Mutating a minibinder against a Populus DHHA2 domain-containing protein

The starting design was an 86-residue minibinder that lay against a DHHA2 domain-containing protein from Populus, pairing its fourth strand with a target strand and resting its second helix on neighboring target helices. All structures and binding effects described here were predicted, not measured.

Target sequence, possibly a single domain of the protein: MRLNLYLKARKDDVSAGVPGKFLHAVIGQDVSDVGSIASTIMYALYLNETIKSDQFCTVPIINMTRTDLSSHAELKWLLDSCHIDVPSLLFVDEIDLSYFDLFGCLKLVLVNGHKLPTRQEALKEAVVELFNCRKGESVYPWIETVTVDQVSQMLLVQDQWCLILG

Starting binder: MSEFEKALEEFENNELEVEGEEEDMKLYIFRDDEEGVEYLLYQNKKFGFEMFFIFPLKHAKEKPVERAIKFIDFFRKFAEELSKKQ

Predicted structure:
């Protein structure tokens, strides 16, 4: 799937140290649900496809450790059911964001979070965007409420993220 | 009246409202020079979701508001398609 090619390519770039580029990191909430993970990945895809600059390596970062995911077998199973290649995901414990910030090469996007993780509070000056999505009220009771998490999950499962480009 | 409330009133006079069978939605954009940020709030009351974006002005080189509006438009369209399958 094109999503997994994107994820793998960006993980490989990060492993090589993102030479000559800013690390444009999209980091989600510290929660263990597929919807939050899907929203983080979808927003990273959106930024990757819409920023017209070769200066950025745009990557989603899952705000938990890989070990935390491993202890949530049902979450891993749900990700596999969404056809997301878990080995291609980057987890917050697998990348040294402070290294990139030290050299002025870090830009952070916070998704559905109000604060950086506690051990990363020093990175607040690198934050370039906060994006929050939530359930609101519908004035049309005959139309079922949808959530950004549901839309994100469906787009990723159906490999329809390329429609973001219009 | 706070600057946030003033900005919301000014934006509401220029907000996009869709009539007829289209969704009931509001888009608010305001700039807070004192805090050094620009806010974008989108409310879709047809499908019951909200998106809120905060852009620090010191990083505003890539037209983040224009990209956010395109993102909102994409999600609005896909939310419509999703609701037809329910």
């Amino acid at each position: 799937m094109r999503l997994n090619l994107y994820l793998k390519a960006r993980k490989d770039d990060v492993s090589a140290g993102v030479p000559g580029k800013f690390l444009h990191a999209v980091i989600g909430q510290d929660v263990s649900d597929v919807g939050s993970i899907a929203s983080t990945i979808m927003y990273a895809l959106y930024l990757n496809e819409t920023i017209k600059s070769d200066q950025f390596c745009t990557v989603p970062i899952i705000n938990m450790t890989r070990t935390d995911l491993s202890s949530h077998a049902e979450l891993k199973w749900l990700l596999d059911s969404c056809h997301i290649d878990v080995p291609s995901l980057l987890f917050v414990d697998e990348i040294d964001l402070s290294y990139f910030d030290l050299f002025g090469c870090l830009k952070l996007v916070l998704v559905n979070g109000h604060k950086l993780p506690t051990r990363q509070e020093a990175l607040k000056e690198a934050v370039v965007e906060l994006f929050n999505c939530r359930k609101g009220e519908s004035v049309y009771p005959w139309i079922e409420t949808v959530t950004v998490d549901q839309v994100s999950q469906m787009l990723l499962v159906q490999d329809q993220w390329c429609l973001i480009l219009g | 009246m706070s600057e946030f409330e003033k900005a919301l009133e000014e934006f509401e006079n220029n907000e996009l409202e869709v009539e007829g069978e289209e969704e009931d939605m509001k888009l608010y954009i305001f700039r807070d020079d004192e805090e050094g940020v620009e806010y974008l709030l989108y409310q879709n009351k047809k499908f019951g979701f909200e998106m809120f974006f905060i852009f620090p002005l010191k990083h505003a080189k890539e037209k983040p508001v224009e990209r956010a509006i395109k993102f909102i438009d994409f999600f609005r369209k896909f939310a419509e398609e999703l609701s037809k399958k329910q």

The binder's G48, E50, F52 and I54 made backbone hydrogen bonds to target G136, R134, N132 and L130, respectively. The preceding binder loop lay along target S138 to V146, while the binder's F71, F74, F75 and F78 covered a largely hydrophobic helical surface. Each candidate below carried several binder mutations and was compared with the parent sequence, meaning the best design up to that point.

For K46N, F47S and H59W, the computed result was far weaker binding. The candidate could not be placed reliably, and the parent stayed. All were loop positions: K46 had touched target Y140 and I143, F47 target I143 and V146, and H59 target V128. Shorter polar residues may have left the first patch uncovered, or tryptophan may have crowded the second.

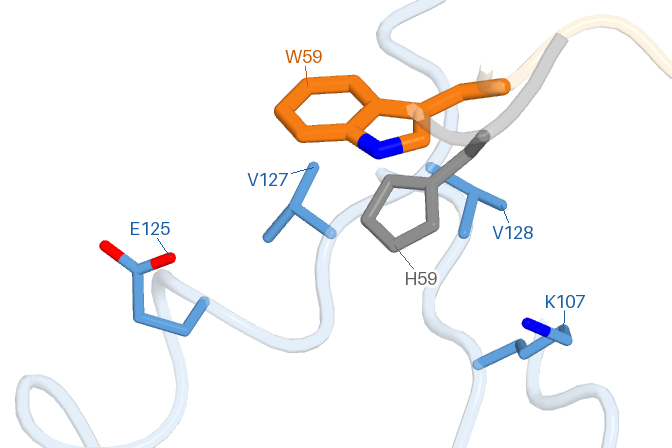
H59W overlaid on the parent pose near target K107, E125, V127 and V128, with the old side chain gray, the new one orange and target residues blue. These views use one predicted model apiece and draw its polar contacts as dashes; only those that persist from model to model count as bonds in the text.

Our calculations indicated that F52E with P56N favored complex formation, and this candidate became the parent sequence. On the pairing strand, E52 kept the backbone bond to target N132 and added side-chain hydrogen bonds to target H114 and N132 and a salt bridge to target R134. N56 formed a backbone bond to target V128, plausibly because asparagine has the amide hydrogen that proline lacks. Either mutation could have helped. Binder F4 also gained contacts, while binder K58 lost its salt bridge to target E125.

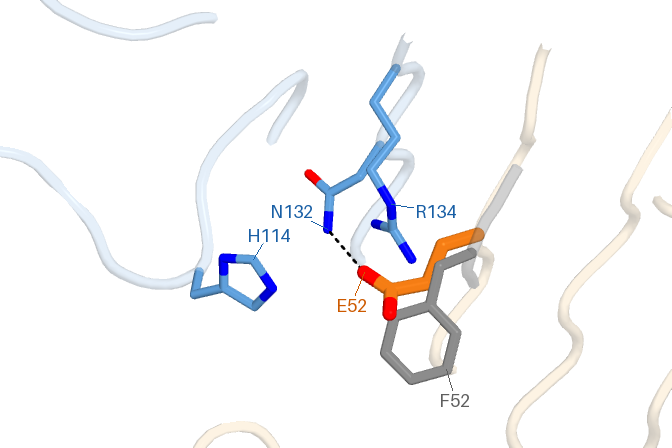
F52E beside target H114, N132 and R134.

Edited by K45R and F47Y, the binder was expected to bind about as strongly as before, so neither was kept. In the loop, R45 preserved lysine's hydrogen bonds to target S138 and V139, which depended on the binder's backbone. Y47 kept the backbone bond to target V146 and added contact with target I143, but binder F4 lost its contacts.

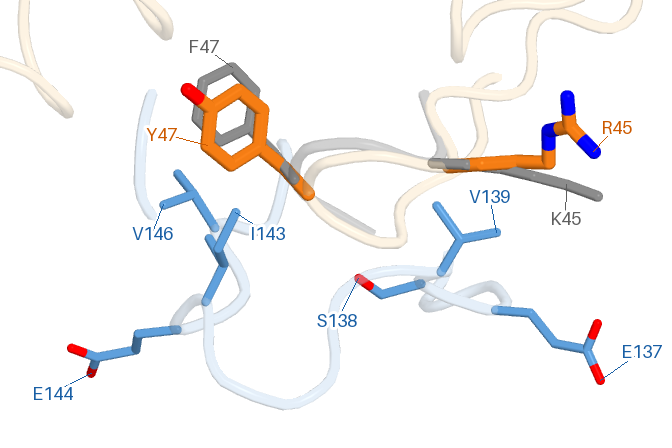
K45R and F47Y near target S138, V139, I143 and V146.

The entry for I54V with F74Y was strongly unfavorable for predicted binding. No dependable pose emerged, and the pair was dropped. Strand residue I54 had bonded to and rested on target L130, while helix residue F74 had lain against target L155 and I164. Valine offers less surface, and a tyrosine hydroxyl can be costly to bury among such hydrophobic groups.

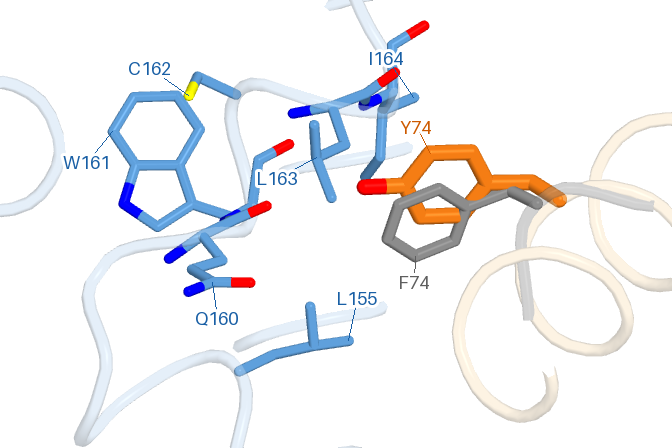
F74Y overlaid on the parent pose near target L155, W161 and I164.

In our computational screen, D24L with F49H was predicted to weaken binding greatly. The pose was uncertain and the parent remained. Loop residue D24 had hydrogen-bonded to target Y140, which a leucine side chain cannot do. Strand residue F49 had covered target V148, a job that the more polar histidine may do less well.

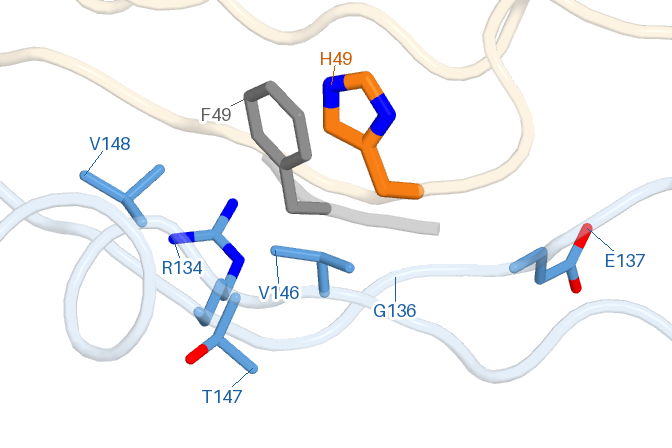
F49H overlaid on the parent pose near target G136, V146 and V148.

Against the parent sequence, I54V with F78L was predicted to leave binding essentially unchanged, and it was not adopted. V54 retained both the backbone bond and the packing at target L130. On the helix, L78 still reached target V151, M154 and L155, though no longer Q160, suggesting that a ring was dispensable there. Because valine was tolerated here, F74Y became the likelier cause of the earlier loss with I54V.

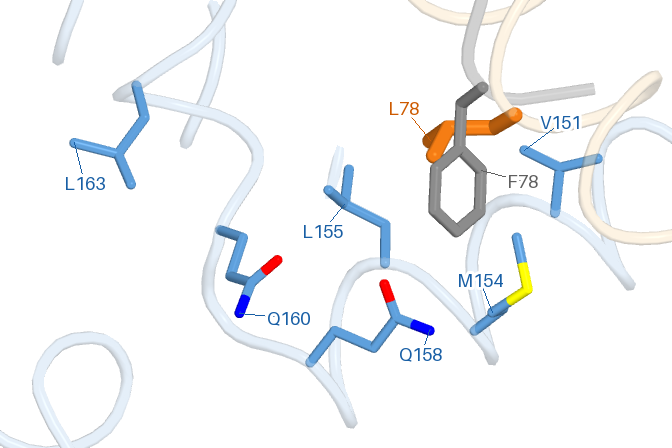
F78L among target V151, M154, L155 and Q160.

The calculation for G48K, N56I and K85R gave much weaker binding, with no trustworthy pose, and all were discarded. G48 and N56, at opposite ends of the pairing strand, had made backbone bonds to target G136 and V128. Helix residue K85 had only grazed target Q158. Glycine allows close approaches and backbone angles that lysine may not, though its loss was not tested alone.

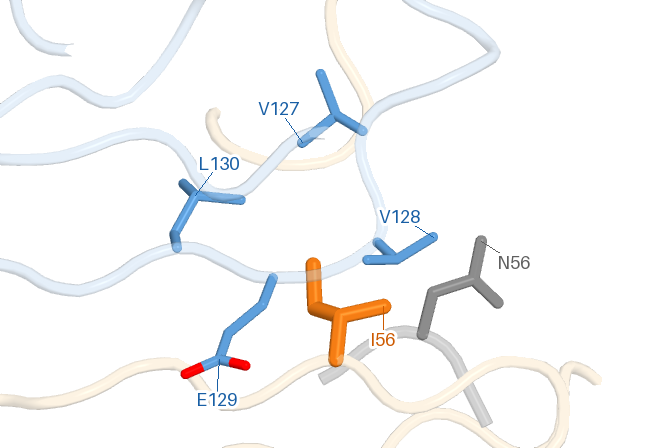
N56I overlaid on the parent pose near target V127, V128, E129 and L130.

Our calculations indicated that K45V, E50L and F71I strongly disfavored complex formation, so the parent stood. The binder adopted a different pose. V45 lost the loop's hold on target S138 and V139, and L50 exchanged the backbone bond and salt bridge at target R134 for glancing contact with target V151 and S152. Helix residue I71 still met target Y46 and F131 but lost Y43. Removing a charge pair and an aromatic ring together may have loosened the original arrangement.

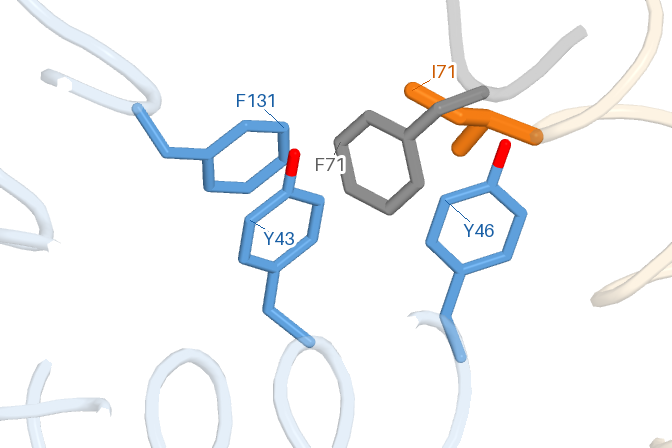
F71I beside target Y43, Y46 and F131.

With M51W, F55Y and R67I, the binder was expected to bind far less strongly. Its position was unresolved, and nothing was carried forward. On the strand, M51 had nestled against target F131 and V148, and F55 against target E129. Helix residue R67 had contacted target Y46, T50 and I51. Tryptophan may have been too bulky, or isoleucine too short to replace arginine.

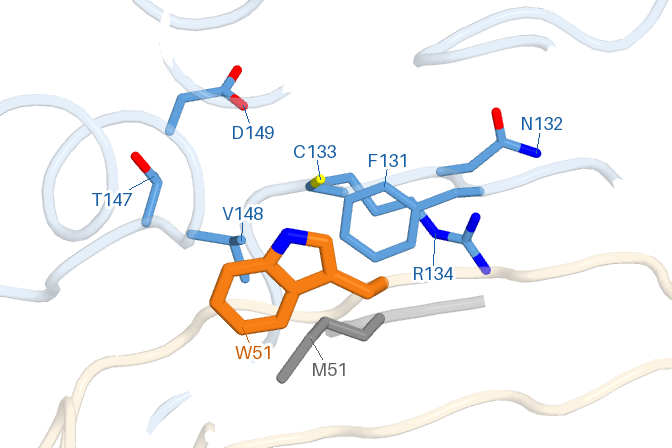
M51W overlaid on the parent pose near target F131, C133 and V148.

The combination L41K, K46H and F78Y registered as highly unfavorable for predicted binding. It lacked a credible pose and was set aside. L41, on the third strand, had brushed target R134, where lysine might bring like charges together. Loop residue K46 had rested on target Y140, and helix residue F78 on a patch including target V151, M154 and L155 that may not welcome a hydroxyl.

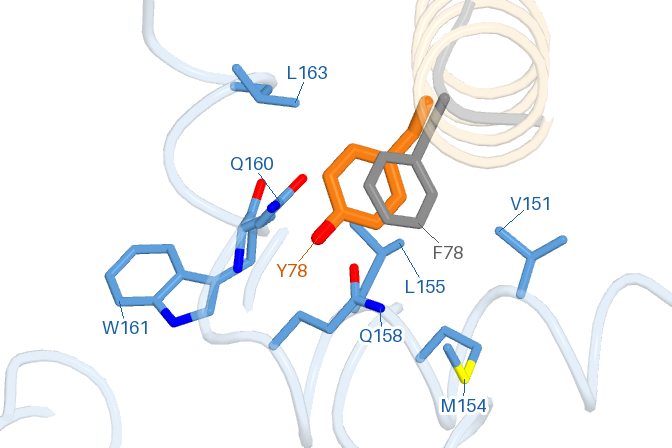
F78Y overlaid on the parent pose near target V151, M154 and L155.

In the screen, K45R, M51L and L82I were predicted to strengthen binding, and together they formed the new parent sequence. R45 kept the loop's bonds to target S138 and V139. Strand residue L51 stayed on target F131 and traded V148 for C133, while helix residue I82 moved from target M154 to Q150 and Q153. Binder F74 gained target Y46, and binder F4 lost its contacts. The branched side chains may have fitted better, but these exchanges did not clearly explain the gain.

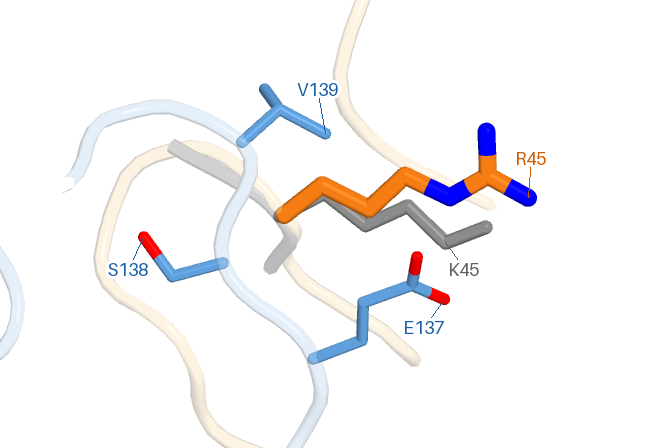
K45R alongside target E137, S138 and V139.

Relative to that parent, E52L, N56P and V65P were predicted to make a far poorer binder. No reliable complex was found, and they were rejected. Leucine could not reproduce the side-chain bonds from E52 to target N132 and R134, and proline could not donate the backbone bond from N56 to target V128. V65 had no consistent target contact, but proline might have disturbed its helix.

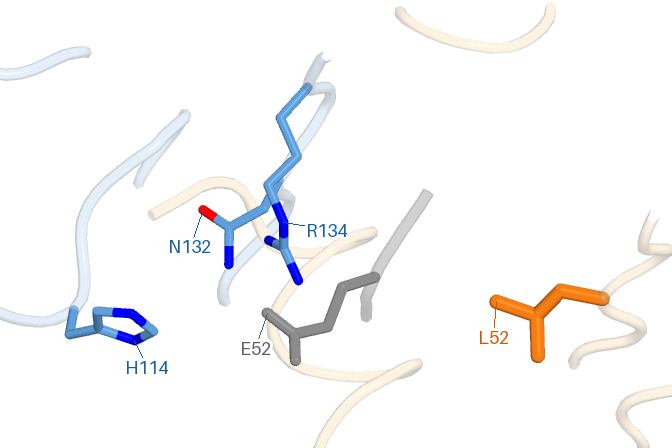
E52L overlaid on the parent pose near target H114, N132 and R134.

Computed binding for L41W with E52F was far weaker, the pose was undetermined, and the parent was retained. Both strand positions lay near target R134. Restoring phenylalanine removed the glutamate's salt bridge, while tryptophan added bulk where leucine had made only light contact. The starting design had bound in the model with F52, so the reversion alone may not account for so large a loss.

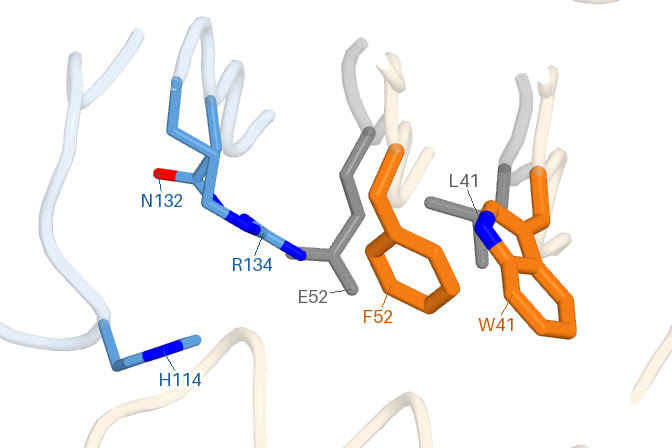
E52F and L41W overlaid on the parent pose near target H114, N132 and R134.

Our calculations indicated that F53K, F71E and F74V heavily disfavored the complex. They yielded no convincing pose and were not kept. Strand residue F53 and helix residue F71 had shared target Y43 and F131, while F74 had reached target Y46, M154, W161, I164 and L165. Introducing charges and shrinking a ring probably undermined this hydrophobic cluster.

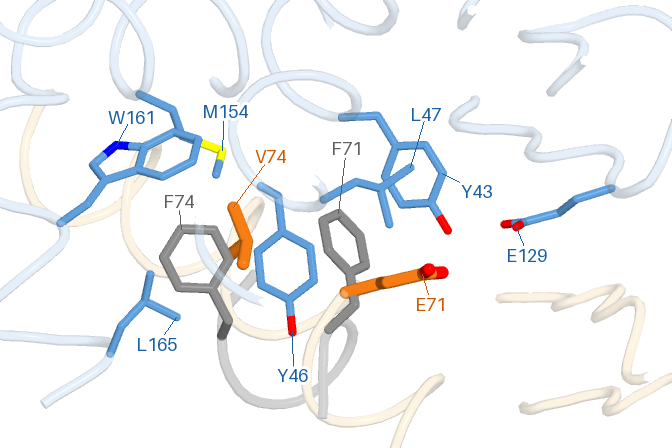
F71E and F74V overlaid on the parent pose near target Y43, Y46, M154 and W161.

Given F47Y and F75M, the binder was expected to bind much less strongly. It could not be positioned with confidence, and the parent held. Loop residue F47 had touched target I143, and helix residue F75 had sat among target M42, C133, V151 and M154. Since F47Y had appeared in a neutral candidate, suspicion fell on replacing the rigid ring at 75 with flexible methionine.

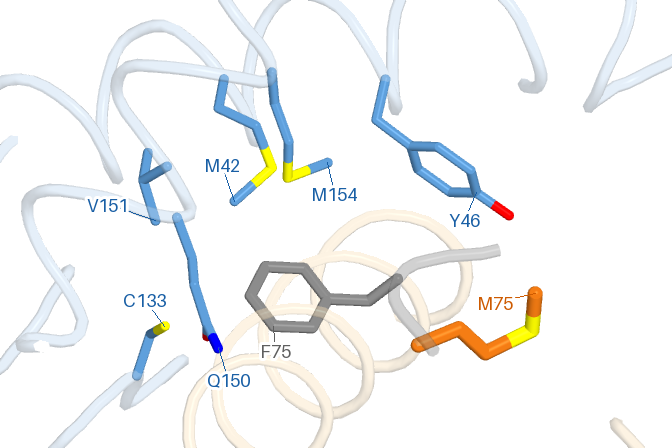
F75M overlaid on the parent pose near target M42, C133, V151 and M154.

The entry for F47Y, F55I and F78M was favorable for predicted binding, and this candidate became the parent sequence. Y47 kept target I143 and added packing and a backbone bond at target V146. Strand residue I55 remained on target E129. Helix residue M78 kept target M154 and exchanged V157 and I164 for V151 and L155, perhaps adapting more readily than a ring. Binder M1 and F4 gained contact with target V127, although binder R45 lost its bond to target S138. No single mutation could be credited.

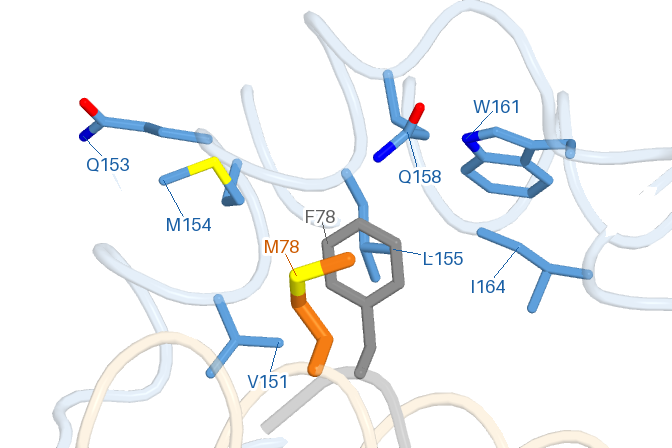
F78M among target V151, M154, L155 and I164.

Our screen predicted that K70R with F75M would weaken binding sharply, leaving the parent in place. The pose shifted. On the helix, R70 leaned on target Y46, which lysine had only skimmed, while M75 kept target M42 and V151 but lost V148. Binder R67 gained a salt bridge to target E129, but the binder loop lost packing at target I143 and V146. Methionine may have seated the helix less securely.

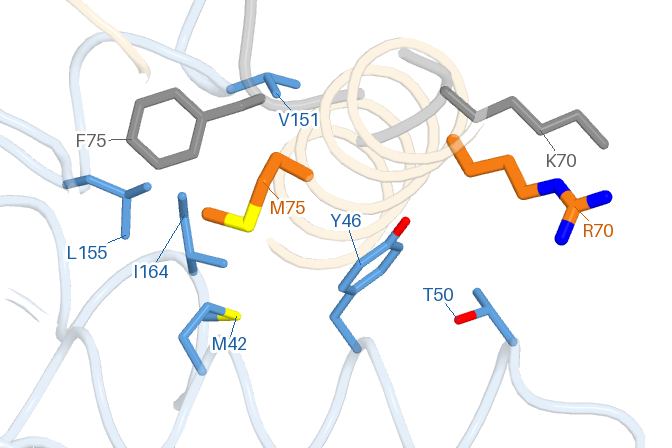
F75M and K70R near target M42, Y46 and V151, with the parent overlaid on the new pose.

Against the same parent, L57K, K70R and F75M were predicted to give a much poorer binder and were not adopted. Loop position 57 made no lasting target contact with either residue. In a shifted pose, R70 again met target Y46, but M75 left target M42, V148 and V151 for L155. Binder R45 gained a salt bridge to target E137 while losing its backbone bond to target V139. Every candidate containing F75M had fared far worse, although it was never tested alone.

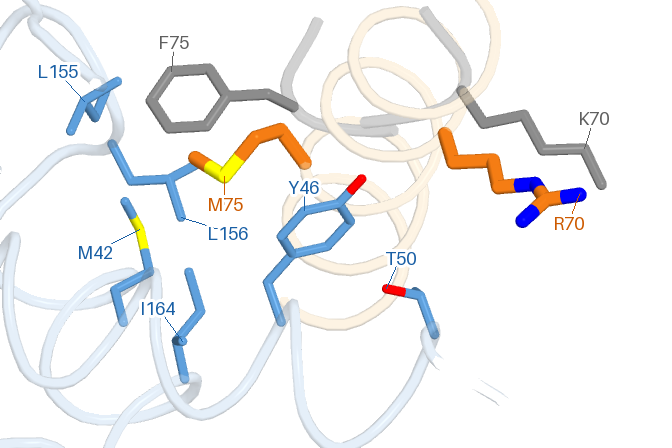
F75M and K70R near target M42, Y46 and L155, with the parent overlaid on the new pose.

The best design overall carried K45R, F47Y, M51L, F52E, F55I, P56N, F78M and L82I. It was predicted to bind far better than the starting design, with a confidently modelled interface.

Final binder: MSEFEKALEEFENNELEVEGEEEDMKLYIFRDDEEGVEYLLYQNRKYGFELEFIINLKHAKEKPVERAIKFIDFFRKMAEEISKKQ

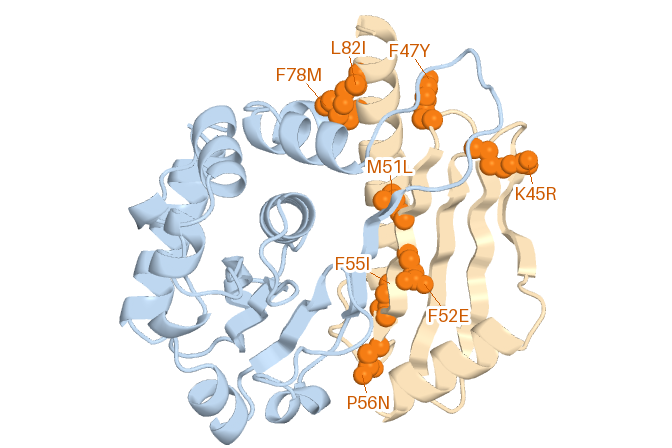
The final complex, with the target pale blue, the binder pale orange and side chains that differ from the start as orange spheres.

For this target, the predictions favored a binder strand paired along target V128 to G136, with glycine retained at binder position 48 and a backbone donor such as asparagine at 56. They favored glutamates at binder positions 50 and 52 facing target R134, with the latter also reaching target H114 and N132. In the binder loop, lysine or arginine served at 45, lysine at 46, and an aromatic residue at 47 beside target I143 and V146.

On the hydrophobic face, the predictions favored keeping binder F49, F53, F71, F74 and F75 against target M42, Y43, Y46, F131, V148, V151 and I164. Medium-sized nonpolar residues suited binder positions 51, 54, 55, 78 and 82. They argued against charges or smaller side chains in the phenylalanine cluster, tyrosine at 74 or 78, tryptophan at 41 or 51, proline at 56 and especially methionine at 75, though each of these cautions was inferred from mutations made in combination.